Researcher: The target is the bacterial RNA-binding protein KhpA: MSDDVVEGVADELDDDEAPAPTAEDVLAYLVESLVDDPDSVEIDSVEGRRGVSLEVRVAAGDMGRVIGRRGRMANAIRTVVRAAAVKDGVATDVDFVD

The starting antibody Fv is: VH: QVQLQESGPGLVKPSETLSLTCTVSGFSVSNNHWHWVRQAPGKGLEWLGVIDYFGDPDYNTPFTSRLTISVDTSKNQFSLKLSSVTAADTAVYYCARMYMDYFAHWGQGTLVTVSS VL: EIVLTQSPDFQSVTPKEKVTITCRASQSVDSDLHWYQQKPDQSPKLLIKHASEMQSGIPSRFSGSGSGTDFTLTINSLEAEDAATYYCQQGDYTLSTFGQGTKLEIK

Folding the sequences together gives this model.
Amino acid sequence: MSDDVVEGVADELDDDEAPAPTAEDVLAYLVESLVDDPDSVEIDSVEGRRGVSLEVRVAAGDMGRVIGRRGRMANAIRTVVRAAAVKDGVATDVDFVD
Amino acid sequence: QVQLQESGPGLVKPSETLSLTCTVSGFSVSNNHWHWVRQAPGKGLEWLGVIDYFGDPDYNTPFTSRLTISVDTSKNQFSLKLSSVTAADTAVYYCARMYMDYFAHWGQGTLVTVSS
Amino acid sequence: EIVLTQSPDFQSVTPKEKVTITCRASQSVDSDLHWYQQKPDQSPKLLIKHASEMQSGIPSRFSGSGSGTDFTLTINSLEAEDAATYYCQQGDYTLSTFGQGTKLEIK
Repeated sequence: MSDDVVEGVADELDDDEAPAPTAEDVLAYLVESLVDDPDSVEIDSVEGRRGVSLEVRVAAGDMGRVIGRRGRMANAIRTVVRAAAVKDGVATDVDFVD
Repeated sequence: QVQLQESGPGLVKPSETLSLTCTVSGFSVSNNHWHWVRQAPGKGLEWLGVIDYFGDPDYNTPFTSRLTISVDTSKNQFSLKLSSVTAADTAVYYCARMYMDYFAHWGQGTLVTVSS
Repeated sequence: EIVLTQSPDFQSVTPKEKVTITCRASQSVDSDLHWYQQKPDQSPKLLIKHASEMQSGIPSRFSGSGSGTDFTLTINSLEAEDAATYYCQQGDYTLSTFGQGTKLEIK
């Protein structure tokens, strides 16, 4: 069964595999560190034409902490996550969703 | 679904204050970044300003001395006041919801004419 | 301030032709550039976000590309209903700017 194990396992057999695992781990760490309720943090990955969209949901009382005044925290998070995505070999976008 | 509707006087005299309200339906006004954009007849879109998630406004530079944007959570509305208007302020005024860095929802627009 | 410059300002086109509209930013905006369609007497409608992400319900003849400073909106086979003014836009939760617009008319 060596041929089955080698070919395509990482690419095609796990639909739950994070397409940007480094970016997602960094995003989760940052968001969970900022919020009062880290257990409510949800991150969904969506593959697209130009890369991966990471959609973040937090408890309603925590959204202000992740966005920050004038959106400055959210923009900083997006910048760091885009840098982390270099290790994943993909472009990423981060959206903080209701 | 989110719906936005501008309302207010369609005619304003020069030197007076233009005042508009955007009524938000299907979503809370409290949890978003709300913008005003205008379009003079035959011209392009011009961004005026925003009131952010925290109730902090930010205005396009030419309007910083004349523009006020505010939120009324009890009525689920946000509003625009533009003081000392001239004929150059004649435009269709749009309210819009920004999601991240793009405008996902727009009102229908309301024409405000500044004329004696 | 980031200035967005579109080209052309105006184009008269025949149905079924391919149309290309460009937007150039004065500074890099990465992929954070968005395209809107505005038909006469209507509010703007988001077509494409983040350079290339198509909105739901937008016909597949529309596509977007680019990053950094140079961006393109393409209509692969123009239809009469595509006669409109097209705008590019960039922003960051608060500040926003629009290109001057590109008007497409049908010959």

Modeller: Every structure and binding outcome here is computed rather than measured.

Researcher: Numbering runs sequentially along each chain, with H: and L: marking the binder's heavy and light chains and target residues unprefixed. Is L:E53T enhancing, neutral or detrimental for affinity?

Modeller: Enhancing, the prediction says. L:Glu53, in CDR-L2, sits close to the target's Asp93, another negative charge. Threonine makes no steady target contact, so the gain probably comes from relieving repulsion. H:Met100 also picks up packing against Ala74. This mutant becomes the running best.

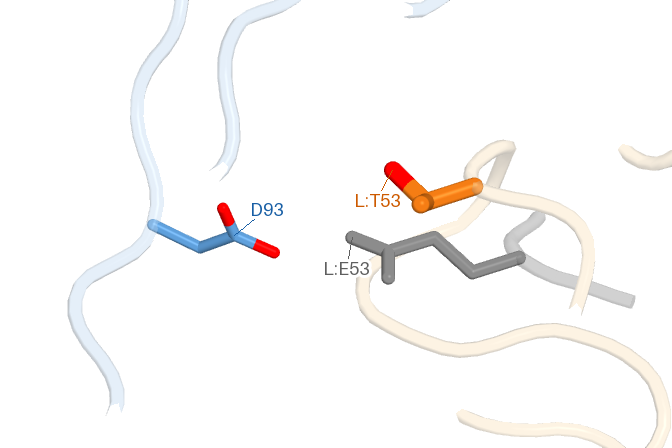
L:E53T is shown with Asp93, with the old side chain in gray, the new one in orange and the target in blue. Each close-up shows one of several predicted models, with close polar atoms joined by dashes; some don't hold up in repeat predictions, and the text doesn't count them.

Researcher: Does H:Y102E make it a weaker binder?

Modeller: Yes, it is predicted to be far weaker. H:Tyr102, in CDR-H3, rests against Asp95 and hydrogen-bonds to it. With glutamate, the binder cannot be placed reliably. Losing the ring and bringing a carboxylate toward an aspartate could both contribute.

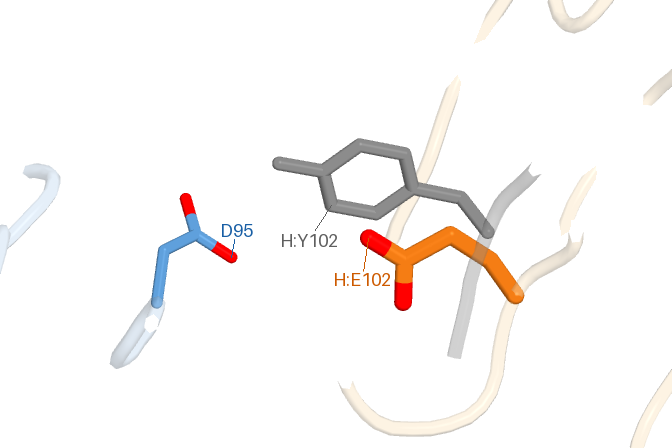
H:Y102E is shown with the target's Asp95.

Researcher: Does H:D101T give a better or a worse binder?

Modeller: Neither; predicted binding stays comparable. H:Asp101, in CDR-H3, forms a salt bridge with Arg78, which threonine only grazes. H:His33 also loses its packing on Ile67, and L:Asp92 its hydrogen bond to Asn75. The bridge seems dispensable, but the running best keeps aspartate.

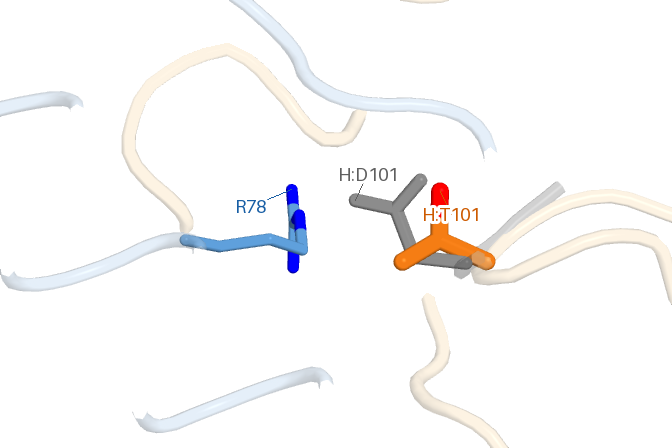
H:D101T is shown with the target's Arg78.

Researcher: With H:Y102N, is binding tightened or loosened?

Modeller: Greatly loosened, by the look of the prediction. Tyrosine's contacts with Asp95 give way to an uncertain binding arrangement. Asparagine is neutral, so repulsion cannot explain both results at this position. More likely the site needs tyrosine's reach and aromatic surface.

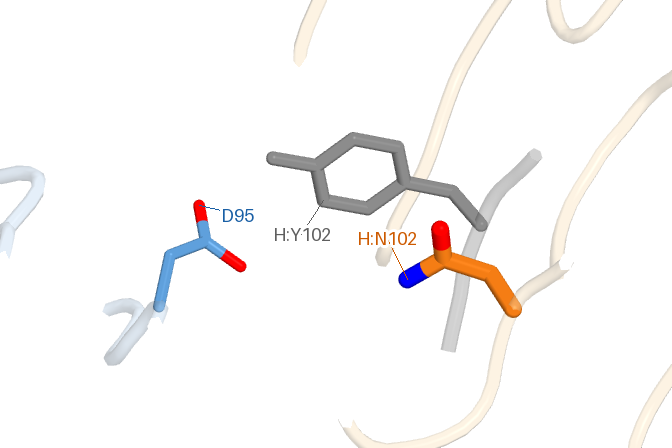
H:Y102N is shown with the target's Asp95.

Researcher: True or false: compared with the running best, H:D101G changes binding very little.

Modeller: False; predicted binding deteriorates sharply, and no dependable complex emerges. Threonine gives up the same Arg78 salt bridge at little cost, so that loss is an unlikely explanation by itself. Glycine, with no side chain, may leave CDR-H3 too flexible to position its neighbours.

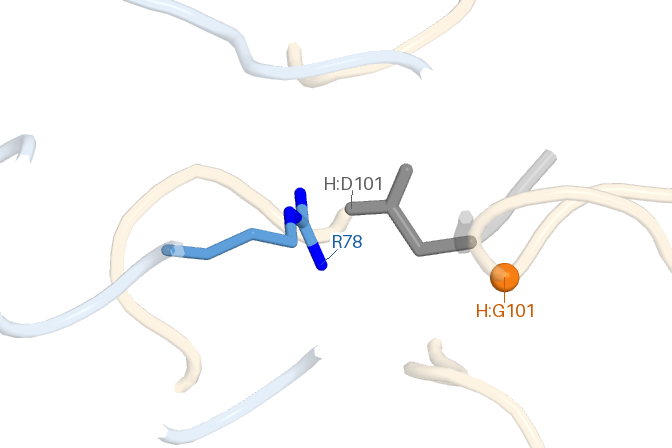
H:D101G is shown with the target's Arg78.

Researcher: How would you classify the effect of H:D58T on affinity?

Modeller: Enhancing, as modelled. In CDR-H2, the salt bridge from H:Asp58 to Arg70 becomes a hydrogen bond from threonine. Meanwhile, Asn75 gains packing from H:Met100 and loses its hydrogen bond with L:Asp92. These exchanges do not clearly explain the improvement. The substitution joins L:E53T in the running best.

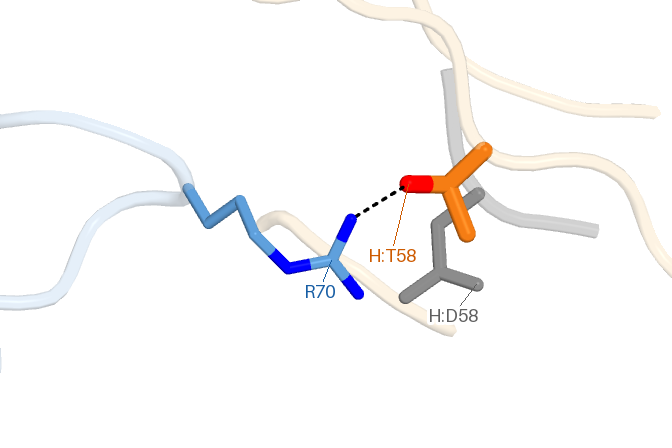
H:D58T is shown with the target's Arg70.

Researcher: Is the binder weaker with L:S52W?

Modeller: Yes, weaker in the prediction. L:Ser52, in CDR-L2, just brushes Arg50, whereas tryptophan lies against Arg50, Gly51 and Val52. H:Met100 and L:Lys49 gain packing on Asp95, and L:Tyr93 on Arg70, but H:Met100 leaves Asn75. The bulky ring may shift the fit unfavorably despite the added contact, and serine stays.

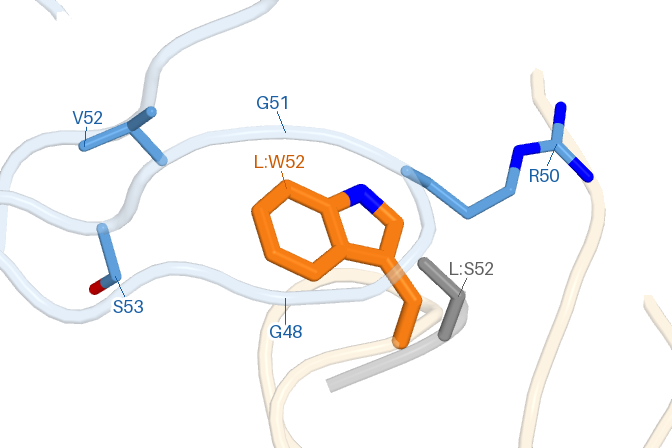
L:S52W is shown with target residues including Arg50, Gly51 and Val52.

Researcher: Does L:T94L turn it into a better or a worse binder?

Modeller: A worse one, as computed. Threonine and leucine both lean on Arg70 from this CDR-L3 position, while H:Met100 again loses contact with Asn75. A small polar side chain may suit this spot better than a larger hydrophobic one, though the local contacts show no clear cause.

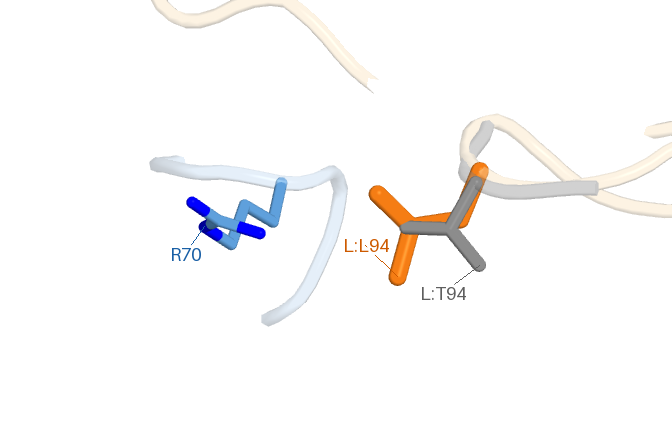
L:T94L is shown with the target's Arg70.

Researcher: Does H:F54E tighten or loosen binding?

Modeller: It is predicted to tighten it greatly. H:Phe54, in CDR-H2, lies against Gly68 and Arg69; glutamate keeps only the Arg69 contact. An acid plausibly suits this arginine-rich loop, although no salt bridge appears. Elsewhere, H:Asn31 gains a backbone-to-backbone hydrogen bond with Gly64, H:His33 bonds to the Gly68 backbone, and H:Val2 meets Asp98. Removing the ring may let CDR-H1 settle closer. This substitution is carried forward in the running best.

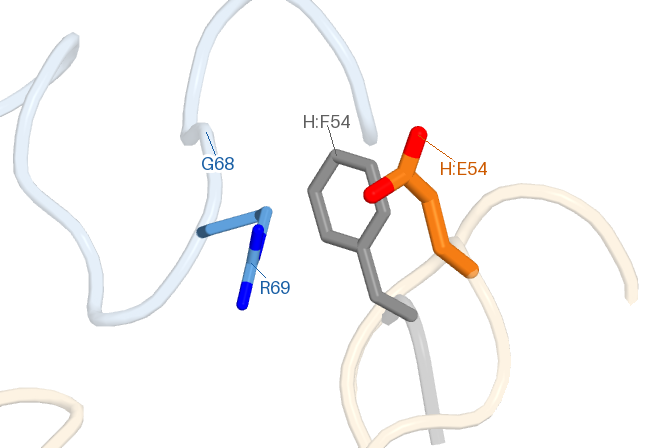
H:F54E is shown with the target's Gly68 and Arg69.

Researcher: True or false: H:N32V makes very little difference against that running best.

Modeller: False; computed binding deteriorates. H:Asn32, in CDR-H1, makes only glancing contact with Ala60 and Met63, while valine settles against Met63. H:Thr58 regains a hydrogen bond to Arg70 and L:Ser52 packs against Arg50, but H:Tyr53 loses its contact with Arg65. That loss may outweigh the gains.

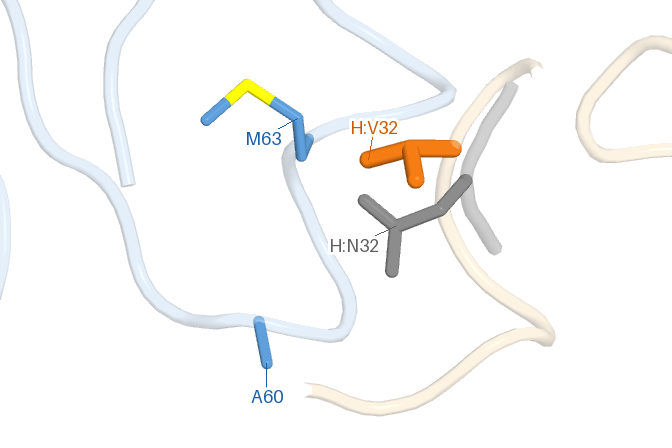
H:N32V is shown with the target's Ala60 and Met63.

Researcher: Is H:Y53R enhancing, neutral or detrimental?

Modeller: Strongly detrimental to predicted affinity. H:Tyr53, in CDR-H2, spreads across Gly64, Arg65, Gly68 and Arg69. The arginine mutant has no trustworthy placement on the target. It probably sacrifices the fit of a flat ring over the glycines, while adding positive charge beside the target's arginines.

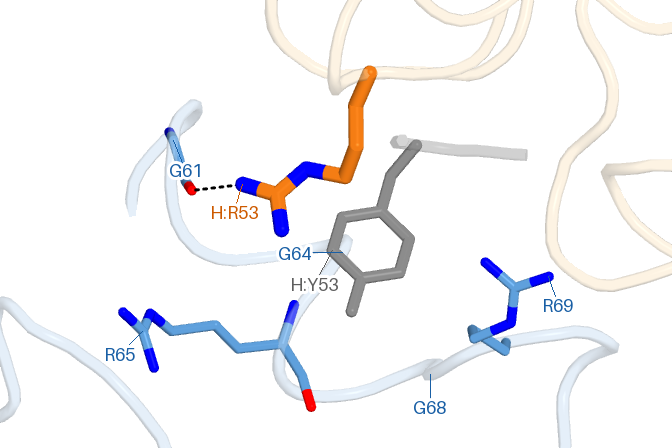
H:Y53R is shown with target residues including Gly64, Arg65, Gly68 and Arg69.

Researcher: Does H:Y53S weaken the binder?

Modeller: Yes, it is expected to be much weaker. Of the patch that tyrosine covers, serine only skims Gly64 and Gly68. Since a small neutral residue and a long charged one both fare badly, the ring's broad packing is probably what matters.

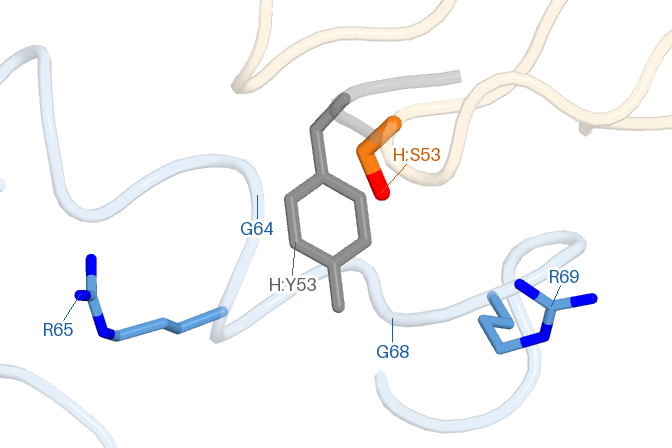
H:Y53S is shown with the target's Gly64, Arg65, Gly68 and Arg69.

Researcher: Is the binder better or worse with L:D32Y?

Modeller: Neither; modelled binding is comparable. L:Asp32, in CDR-L1, forms salt bridges with Arg78 and Arg82 but sits near Asp93. Tyrosine instead packs against Arg78 and hydrogen-bonds to Arg82. Among other shifts, H:Tyr99 trades a hydrogen bond to Asp98 for packing on Phe96, and the H:Met100 backbone bonds to Asp95. New contacts and reduced repulsion may offset the lost bridges. The running best retains aspartate.

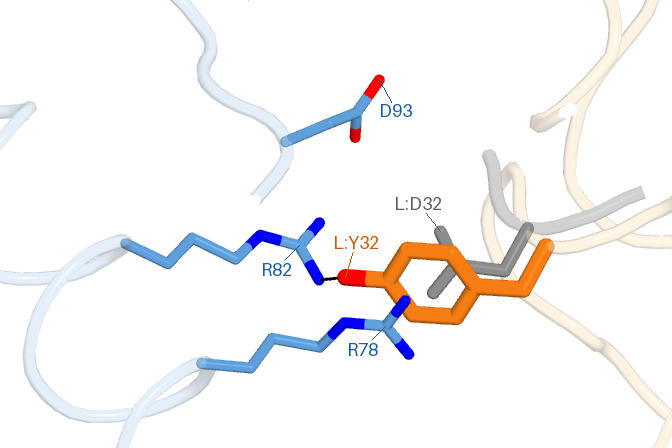
L:D32Y is shown with the target's Arg78, Arg82 and Asp93.

Researcher: With H:N31T, is binding tightened or loosened?

Modeller: Seemingly neither, going by the prediction. This CDR-H1 position loses its packing on Gly61 but keeps the backbone hydrogen bond with Gly64, which may explain the tolerance. Elsewhere, added packing on Ala60, Gly64 and Phe96 accompanies lost hydrogen bonds to Asp95 and Asp98. Asparagine stays.

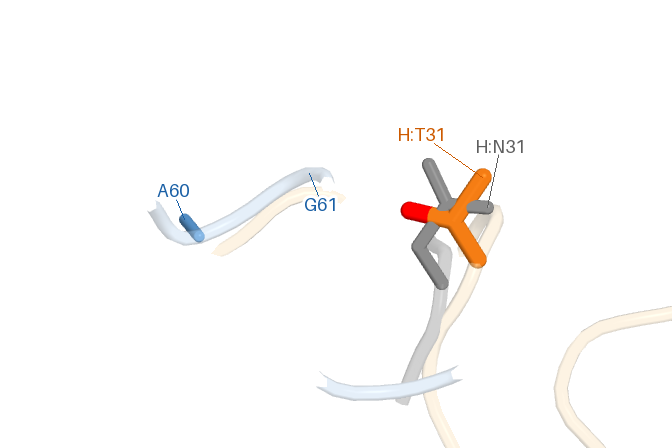
H:N31T is shown with the target's Ala60 and Gly61.

Researcher: True or false: H:H33F leaves binding close to that of the running best.

Modeller: False; predicted binding deteriorates severely. H:His33, in CDR-H1, rests on Ile67 and hydrogen-bonds to the Gly68 backbone. With phenylalanine, the complex is too uncertain to interpret. Its ring cannot make that hydrogen bond, which suggests that aromatic character alone is insufficient here.

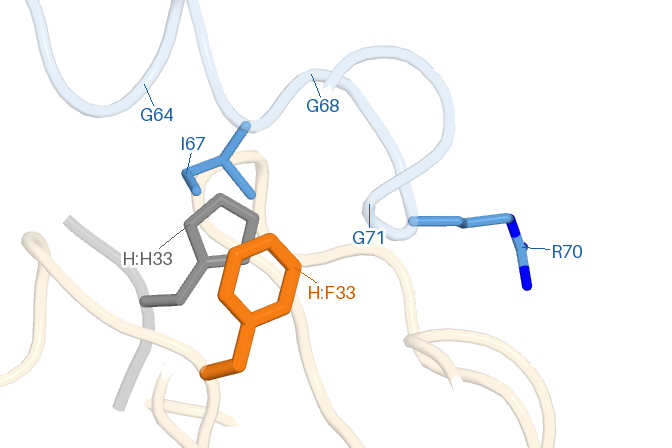
H:H33F is shown with target residues including Ile67 and Gly68.

Researcher: Which design ranks best overall?

Modeller: The one carrying L:E53T, H:D58T and H:F54E. It is predicted to bind far better than the start, and its interface is modelled with confidence.

Its sequence is: VH: QVQLQESGPGLVKPSETLSLTCTVSGFSVSNNHWHWVRQAPGKGLEWLGVIDYEGDPTYNTPFTSRLTISVDTSKNQFSLKLSSVTAADTAVYYCARMYMDYFAHWGQGTLVTVSS VL: EIVLTQSPDFQSVTPKEKVTITCRASQSVDSDLHWYQQKPDQSPKLLIKHASTMQSGIPSRFSGSGSGTDFTLTINSLEAEDAATYYCQQGDYTLSTFGQGTKLEIK

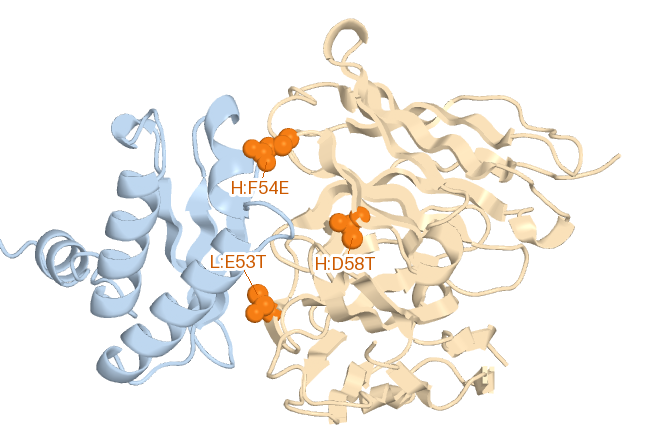
The whole final complex is shown with the target in pale blue, the binder in pale orange and the side chains from L:E53T, H:D58T and H:F54E as orange spheres.

Researcher: What does this target want from a binder?

Modeller: The predictions favor specific rings at the key positions: H:Tyr53 over the patch around Gly64 and Gly68, H:His33 bonding to the Gly68 backbone, and H:Tyr102 against Asp95. H:Tyr99, H:Met100 and L:Tyr93 add packing, and H:Arg97 and L:Lys49 add salt bridges, though no mutant tests them.

They also favor glutamate at H:54 beside Arg69, neutral threonine at L:53 near Asp93, and threonine at H:58. Salt bridges are not always needed: threonine at H:101 and tyrosine at L:32 each do about as well as aspartate. H:31, which bonds through its backbone, accepts asparagine or threonine.

The predictions argue against giving up those key rings or their hydrogen-bonding groups, putting glycine at H:101, or placing an acid at L:53. They also favor keeping small polar side chains at L:52, L:94 and H:32, where the hydrophobic replacements lower expected affinity even when they add contact.